The target was a STAS/SEC14 domain-containing protein from Thiodiazotropha.

Target sequence: MKYEESVDDSRGIIFVKTTGPLLRDELGPAAAATRAKAKELNYVLLFDFSESDNYLSLVDAVNWFKDYYDPVDTSLKHIRSAHLVGEQTEDFFQFVETAWLNRGGYVKVFRDEQSALEWLLGKP

Starting minibinder: MSEEEKKYIRRIKKLKVDIKELKELMKENPDDPEFREELQEIIDFAKRKAEEYERKLKEVRKKQ

Co-folded model of the target and the binder:
């Protein structure tokens, strides 16, 4: 898995792009660290998973919330994050979207980068 | 066997493994009713997706 992070201070966005297989032991800690950084900066997040293959199970996703989200301050749920998906990642991240919404989080799946950016930057 | 047919077969198999693993996780957490309810909702989601792919697989096979 390749995990490339960049910060756009002018718009207040952290971009993440992954390529290759999404693996529990690599993605879980990296995404948690990026979300913690976004909280500290009060930035929004765009995760681009559109060029990755999903090797994560639904149990992996559930355990991620128990390990990294549920024990942290619930204020993390107010940080908007968009998940840009492709054919190989869409089903998994649609589930993740539901799991975030059940926790009151602001996470949404997109197939289109422009739509994701419009949502992140506050236009309805 | 077509690539589209192989795709749906793989997705169905993965979802069935997911359901099995979720049921095992539920058994490991007998004293957490809120978590067990969430796990059941996830199992139900995975079942609906598997049924969707089974229907699509039947359509692909009819076109052959």
């Amino acid at each position: 898995m390749k995990y490339e992070e960049s910060v756009d201070d002018s718009r207040g966005i952290i971009f993440v792009k992954t390529t290759g297989p999404l693996l529990r032991d690599e993605l879980g800690p990296a995404a948690a660290a990026t979300r913690a950084k976004a909280k500290e900066l009060n930035y929004v997040l765009l995760f681009d998973f559109s060029e990755s293959d999903n090797y994560l199970s639904l149990v992996d996703a559930v355990n991620w919330f128990k390990d990294y989200y549920d024990p942290v301050d619930t204020s993390l749920k107010h940080i908007r994050s968009a998940h840009l998906v492709g054919e190989q990642t869409e089903d998994f991240f649609q589930f993740v979207e539901t799991a975030w919404l059940n926790r009151g989080g602001y996470v949404k799946v997109f197939r289109d980068e422009q739509s994701a950016l419009e949502w992140l930057l506050g236009k309805p | 066997m077509s690539e589209e047919e192989k795709k749906y077969i793989r997705r169905i198999k993965k979802l069935k493994v997911d359901i099995k693993e979720l049921k095992e996780l539920m058994k490991e957490n007998p004293d957490d009713p809120e978590f067990r309810e969430e796990l059941q909702e996830i199992i139900d989601f995975a079942k609906r997706k598997a049924e969707e792919y089974e229907r699509k697989l039947k359509e692909v096979r009819k076109k052959q």

All structures and outcomes here were computed by a model, so they are plausible but have not been checked by experiment.

The first variant combined D18Y, I42Y and F45Y, and was predicted to bind far more weakly than the starting design. In the binder's first helix, Asp18 had hydrogen-bonded to the backbone of the target's Leu58, whereas Tyr18 merely rested against that residue. In the second helix, Tyr42 traded the target's Leu58 and Phe95 for Val62, Ala99 and Arg103, while Tyr45 stayed on Phe95. The lost hydrogen bond was a suspect, but blame could not be assigned.

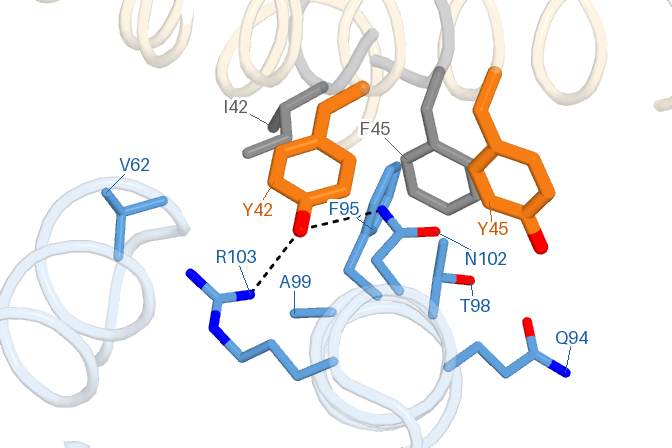
I42Y and F45Y near the target's Val62, Phe95 and Arg103, with old side chains gray, new ones orange and target residues blue. Dashes in these pictures mark polar contacts in a single prediction; the discussion ignores those that don't recur across predictions.

F35W, in the second helix, was disfavored by the calculation. Tryptophan lay against the target's Val62 and Lys66 just as phenylalanine had, so the contacts offered no explanation.

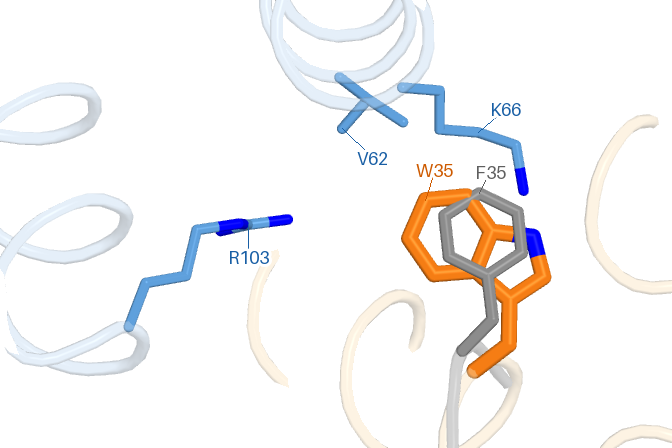
F35W beside the target's Val62 and Lys66.

With L39Y, predicted affinity decreased sharply. Tyrosine kept leucine's contact with the target's Val62, but the binder's Phe35 came off Val62, Leu22 came off the target's Leu58, and Arg11 lost its salt bridge to the target's Glu87. The ring may have crowded its neighbors.

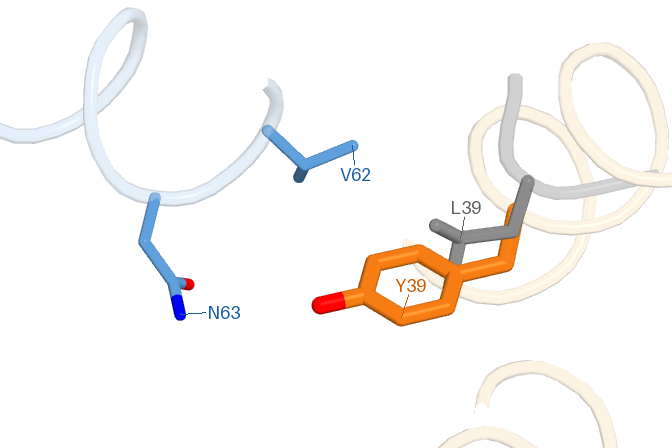
L39Y beside the target's Val62 and Asn63.

Next came M1L, K7L and F35Y, together inferior by the score. Position 1 made no lasting contact either way. Leu7 could touch the target's Glu87 but could not replace lysine's salt bridge, and the binder's Arg11 lost its bridge too. Tyr35 kept the target's Val62 but let go of Lys66.

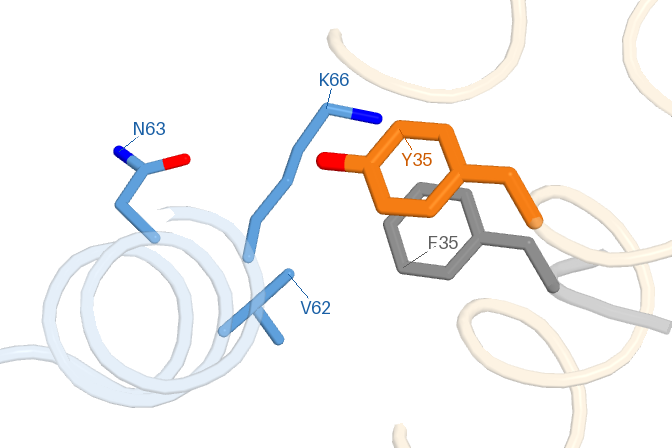
F35Y among the target's Val62, Asn63 and Lys66.

D18L alone was predicted to destabilize the complex greatly. Leucine only grazed the target's Leu58, the binder shifted, and its Lys14 lost a hydrogen bond to the backbone of the target's Leu56. A carboxylate can accept a hydrogen bond from a backbone amide and a hydrocarbon cannot, which suggested that Asp18 held the helix in register.

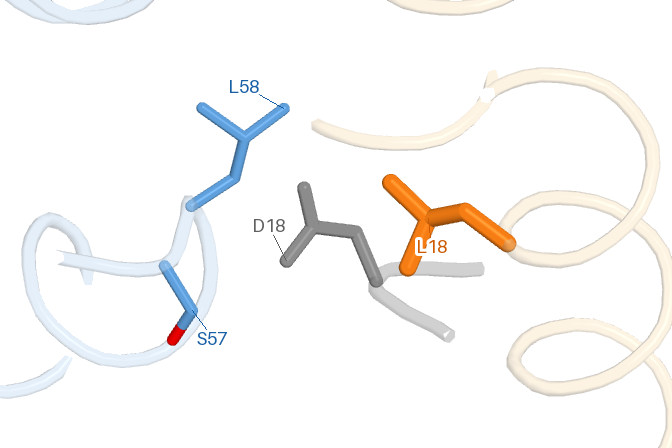
D18L beside the target's Ser57 and Leu58.

The charge reversal E38R was predicted to bind more weakly. The binder's Glu38 had formed a salt bridge with the target's Arg103. Arginine found the target's Asp70 instead, but also brought positive charge close to Arg103, apparently a poor trade in this setting.

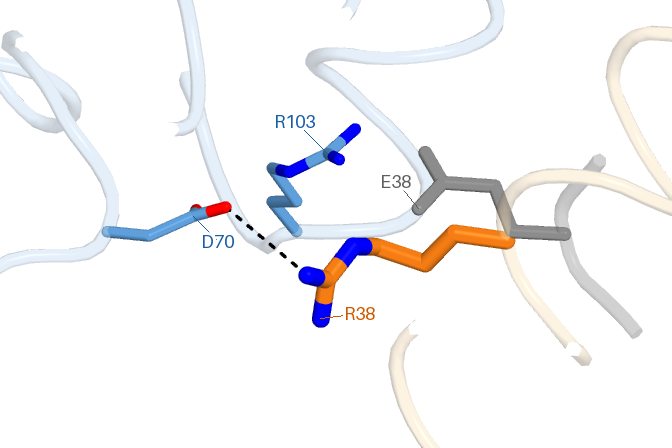
E38R with the target's Asp70 and Arg103.

The calculation strongly disfavored K14E, D18V, F35M and K49R together. The model could not place this binder reliably, leaving no new contacts to interpret. The mutations had replaced both Lys14 and Asp18, the binder's hydrogen-bonding partners for the target's backbone.

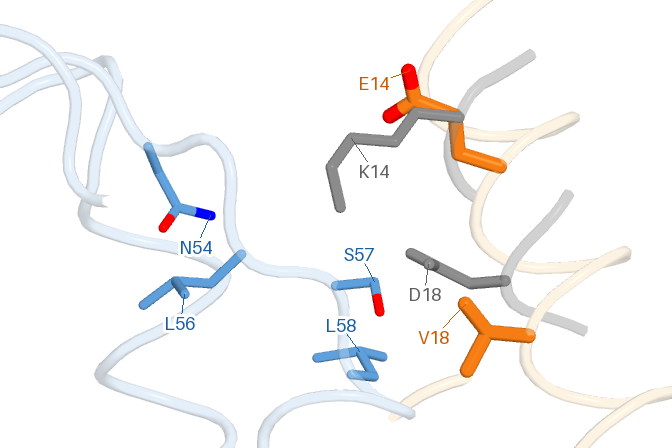
D18V and K14E near the target's Leu56, Ser57 and Leu58.

D18F by itself was far inferior by the score, and its placement was also uncertain. Like leucine, phenylalanine had no way to reproduce aspartate's hydrogen bond to the target's Leu58.

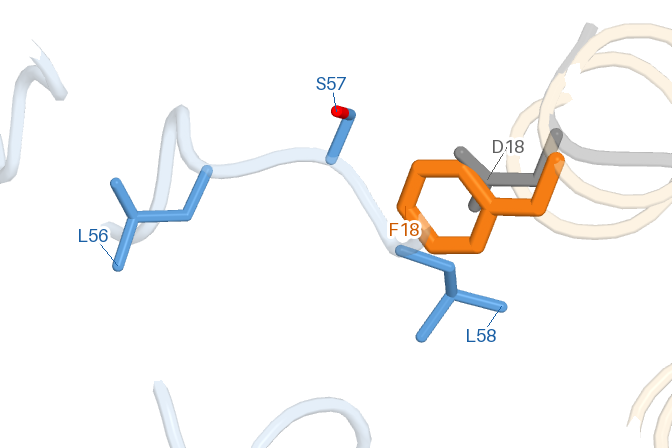
D18F near the target's Leu56, Ser57 and Leu58.

Predicted affinity decreased with R11E, E21D and Y53L. Where Arg11 had paired with the target's Glu87, Glu11 put a negative charge near the target's Asp91. Leu53 gave up tyrosine's hydrogen bond to Asp91, and position 21 remained peripheral. This acidic patch probably preferred positive charges and hydrogen-bond donors.

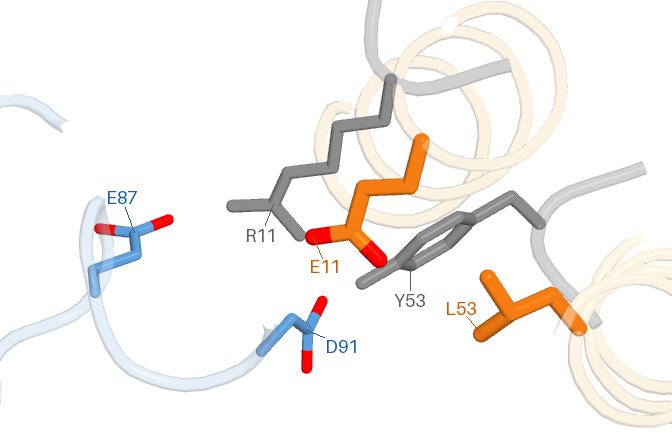
R11E and Y53L with the target's Glu87 and Asp91.

A variant carrying L15F, L25E and F35Y was predicted to bind more tightly, and became the working design. Leu15 had made no steady contact, but Phe15 reached the target's Leu58 and Asp91. Glu25 surrendered leucine's contact with the target's Val59, and Tyr35 kept Val62 and Lys66. The binder's Phe45 also gained Leu58. Better burial of that exposed leucine was a plausible reason, though no mutation was isolated.

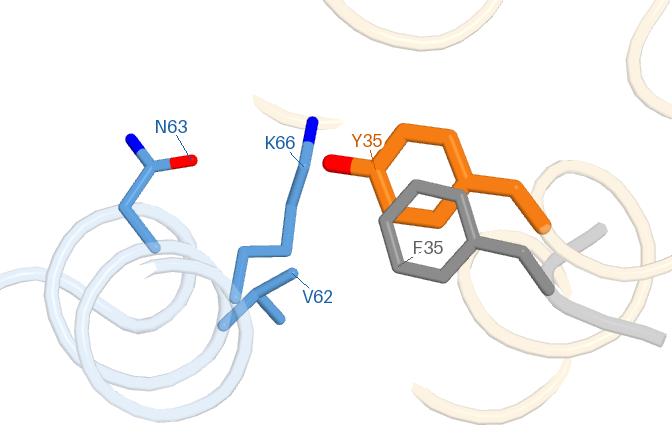
F35Y beside the target's Val62, Asn63 and Lys66.

F45Y, now on its own, was predicted to stabilize the complex and joined the working design. The ring stayed on the target's Phe95 and left Leu58, while the binder's Arg11 switched its salt bridging from the target's Glu87 to Glu90 and Asp91. The hydroxyl had no evident partner, so the benefit may have been indirect. This mutation had been in the first variant too, showing how a group can conceal a useful change.

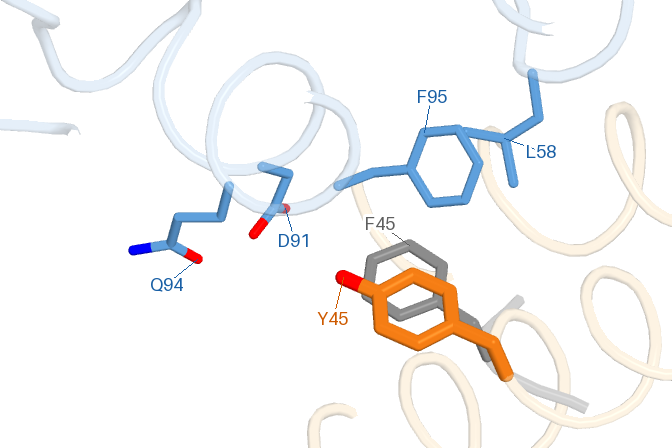
F45Y among the target's Leu58, Asp91, Gln94 and Phe95.

E25D, Y35F and I42F were heavily disfavored by the calculation. Positions 25 and 35 kept their contacts, and Phe42 added the target's Ala61 and Val62 to Leu58 and Phe95. However, the binder's Glu21 lost a hydrogen bond to the target's Ser57, and Arg11 lost the target's Glu90. As with Tyr42, a large ring here may have disturbed the fit elsewhere.

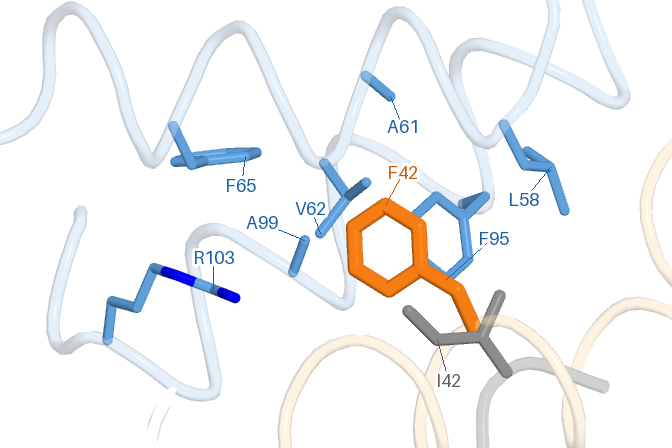
I42F among the target's Leu58, Ala61, Val62 and Phe95.

K7R, R11Y and L22F left predicted affinity about unchanged and were not kept. The binder moved: Arg7 left the target's Glu87 for a salt bridge with the target's Asp53, to which Tyr11 also hydrogen-bonded. Phe22 added the target's Val62 to Leu58 and Val59. These gains seemed to offset the loss of Arg11's salt bridges.

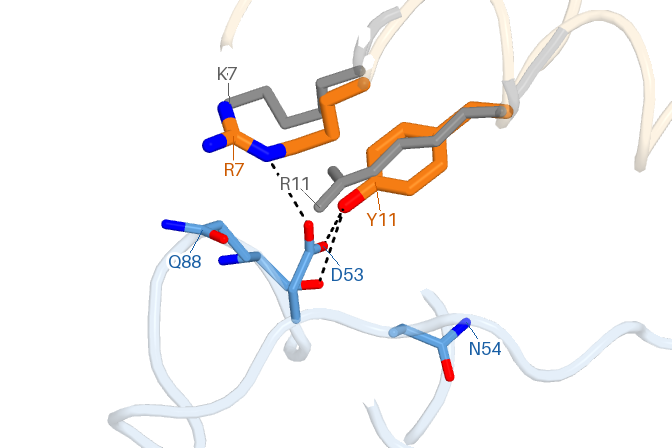
R11Y and K7R near the target's Asp53, Asn54 and Gln88, with the old binder laid onto the new pose.

K23Y was essentially neutral by the score, and the working design stood. Neither side chain at this first-helix position engaged the target.

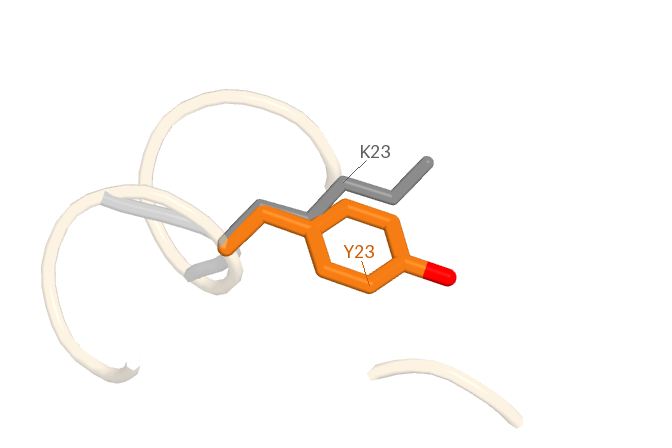
K23Y, with no target residue close enough to draw.

Combining D18F, Y45M, A46M and K49L was predicted to destabilize the complex severely. No dependable binding arrangement emerged. The mutations removed both Asp18's hydrogen bond and Tyr45's ring from the target surface, and D18F alone had already had a similar effect.

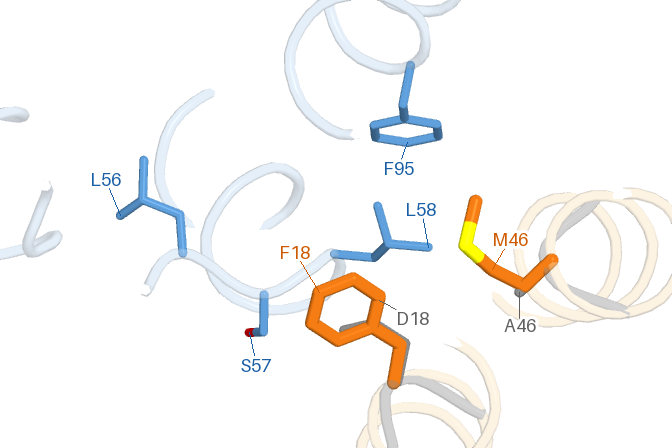
D18F and A46M near the target's Leu58 and Phe95, with the variant laid onto the earlier design's pose.

K7L alone was predicted to bind much more weakly. Lys7 had rested against the target's Glu87, which leucine scarcely reached, and the binder's Arg11 lost its salt bridge to the target's Glu90. A positive side chain probably suited these acidic surroundings even without a salt bridge of its own.

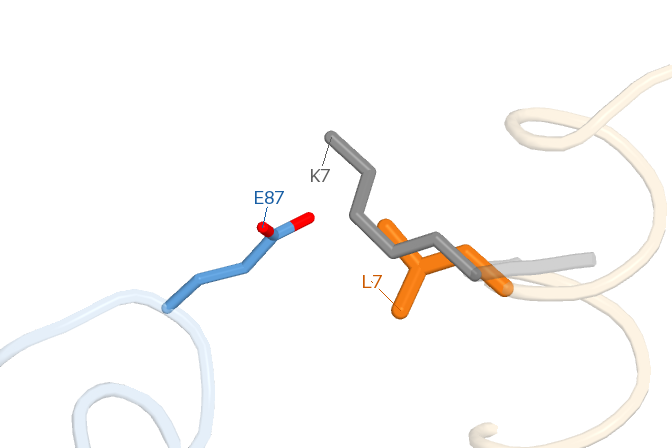
K7L beside the target's Glu87.

With L22A, E37L, E38R and I42T, predicted affinity increased, making this the working design. Ala22 gave up most of leucine's contact with the target's Leu58 and Val59, position 37 stayed off the interface, and the smaller Thr42 retained Leu58 and Phe95. Arg38, disfavored earlier on its own, now lay against the target's Val62, though still near Arg103. The binder's Asp32 gained a salt bridge to the target's Lys66, Tyr35 gained a hydrogen bond to the target's Asn63, and Arg11 returned to Glu87. Smaller side chains may have let the helices settle, but no single mutation could be credited.

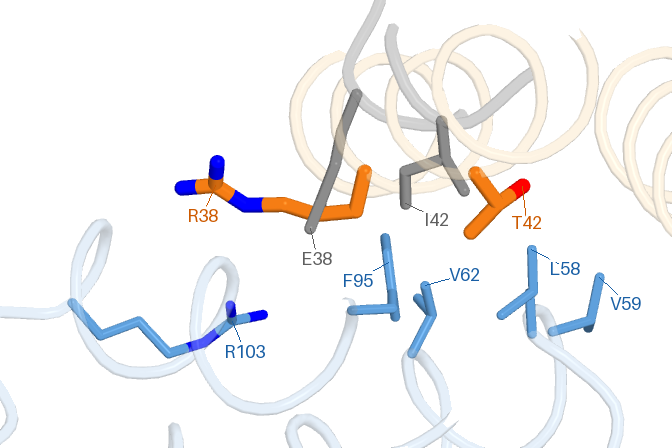
I42T and E38R among the target's Leu58, Val62, Phe95 and Arg103.

That design was the best overall, far superior to the start by the score, with a confidently modelled interface. It carried L15F, L22A, L25E, F35Y, E37L, E38R, I42T and F45Y.

Final minibinder: MSEEEKKYIRRIKKFKVDIKEAKEEMKENPDDPEYRLRLQETIDYAKRKAEEYERKLKEVRKKQ

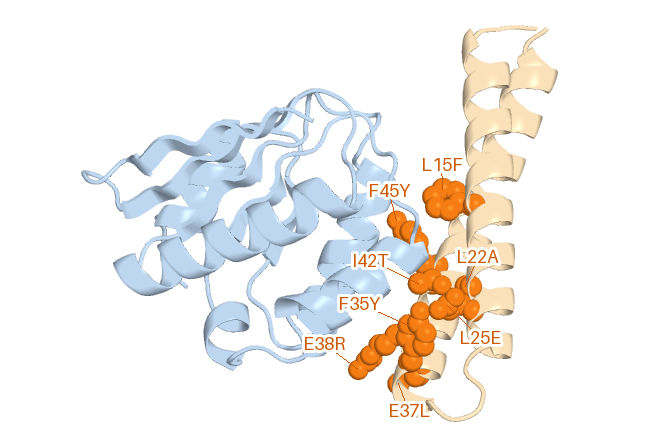
The final complex, with the target pale blue, the binder pale orange and side chains that differ from the start as orange spheres.

For this target, the predictions favored aspartate at binder position 18, hydrogen-bonded to the backbone of the target's Leu58. Around the target's hydrophobic Leu58, Val62 and Phe95, they favored aromatic rings at binder positions 15, 35 and 45, with leucine at 39 and a compact residue at 42. The evidence was cleanest for Tyr45, since Phe15, Tyr35 and Thr42 arrived with other mutations.

The target's acidic Glu87 and Asp91 were best met by the binder's positive Lys7, Arg11 and Lys49 and the hydroxyl of Tyr53. At the edges, the binder's Glu21 and Asp32 paired with the target's Ser57 and Lys66.

The calculation argued against hydrophobic replacements at 18, leucine at 7, tryptophan at 35 and tyrosine at 39. Rings at 42 and a negative charge at 11 also looked unfavorable, though they were tried only in combinations. Arginine at 38 was disfavored alone and accepted only in company.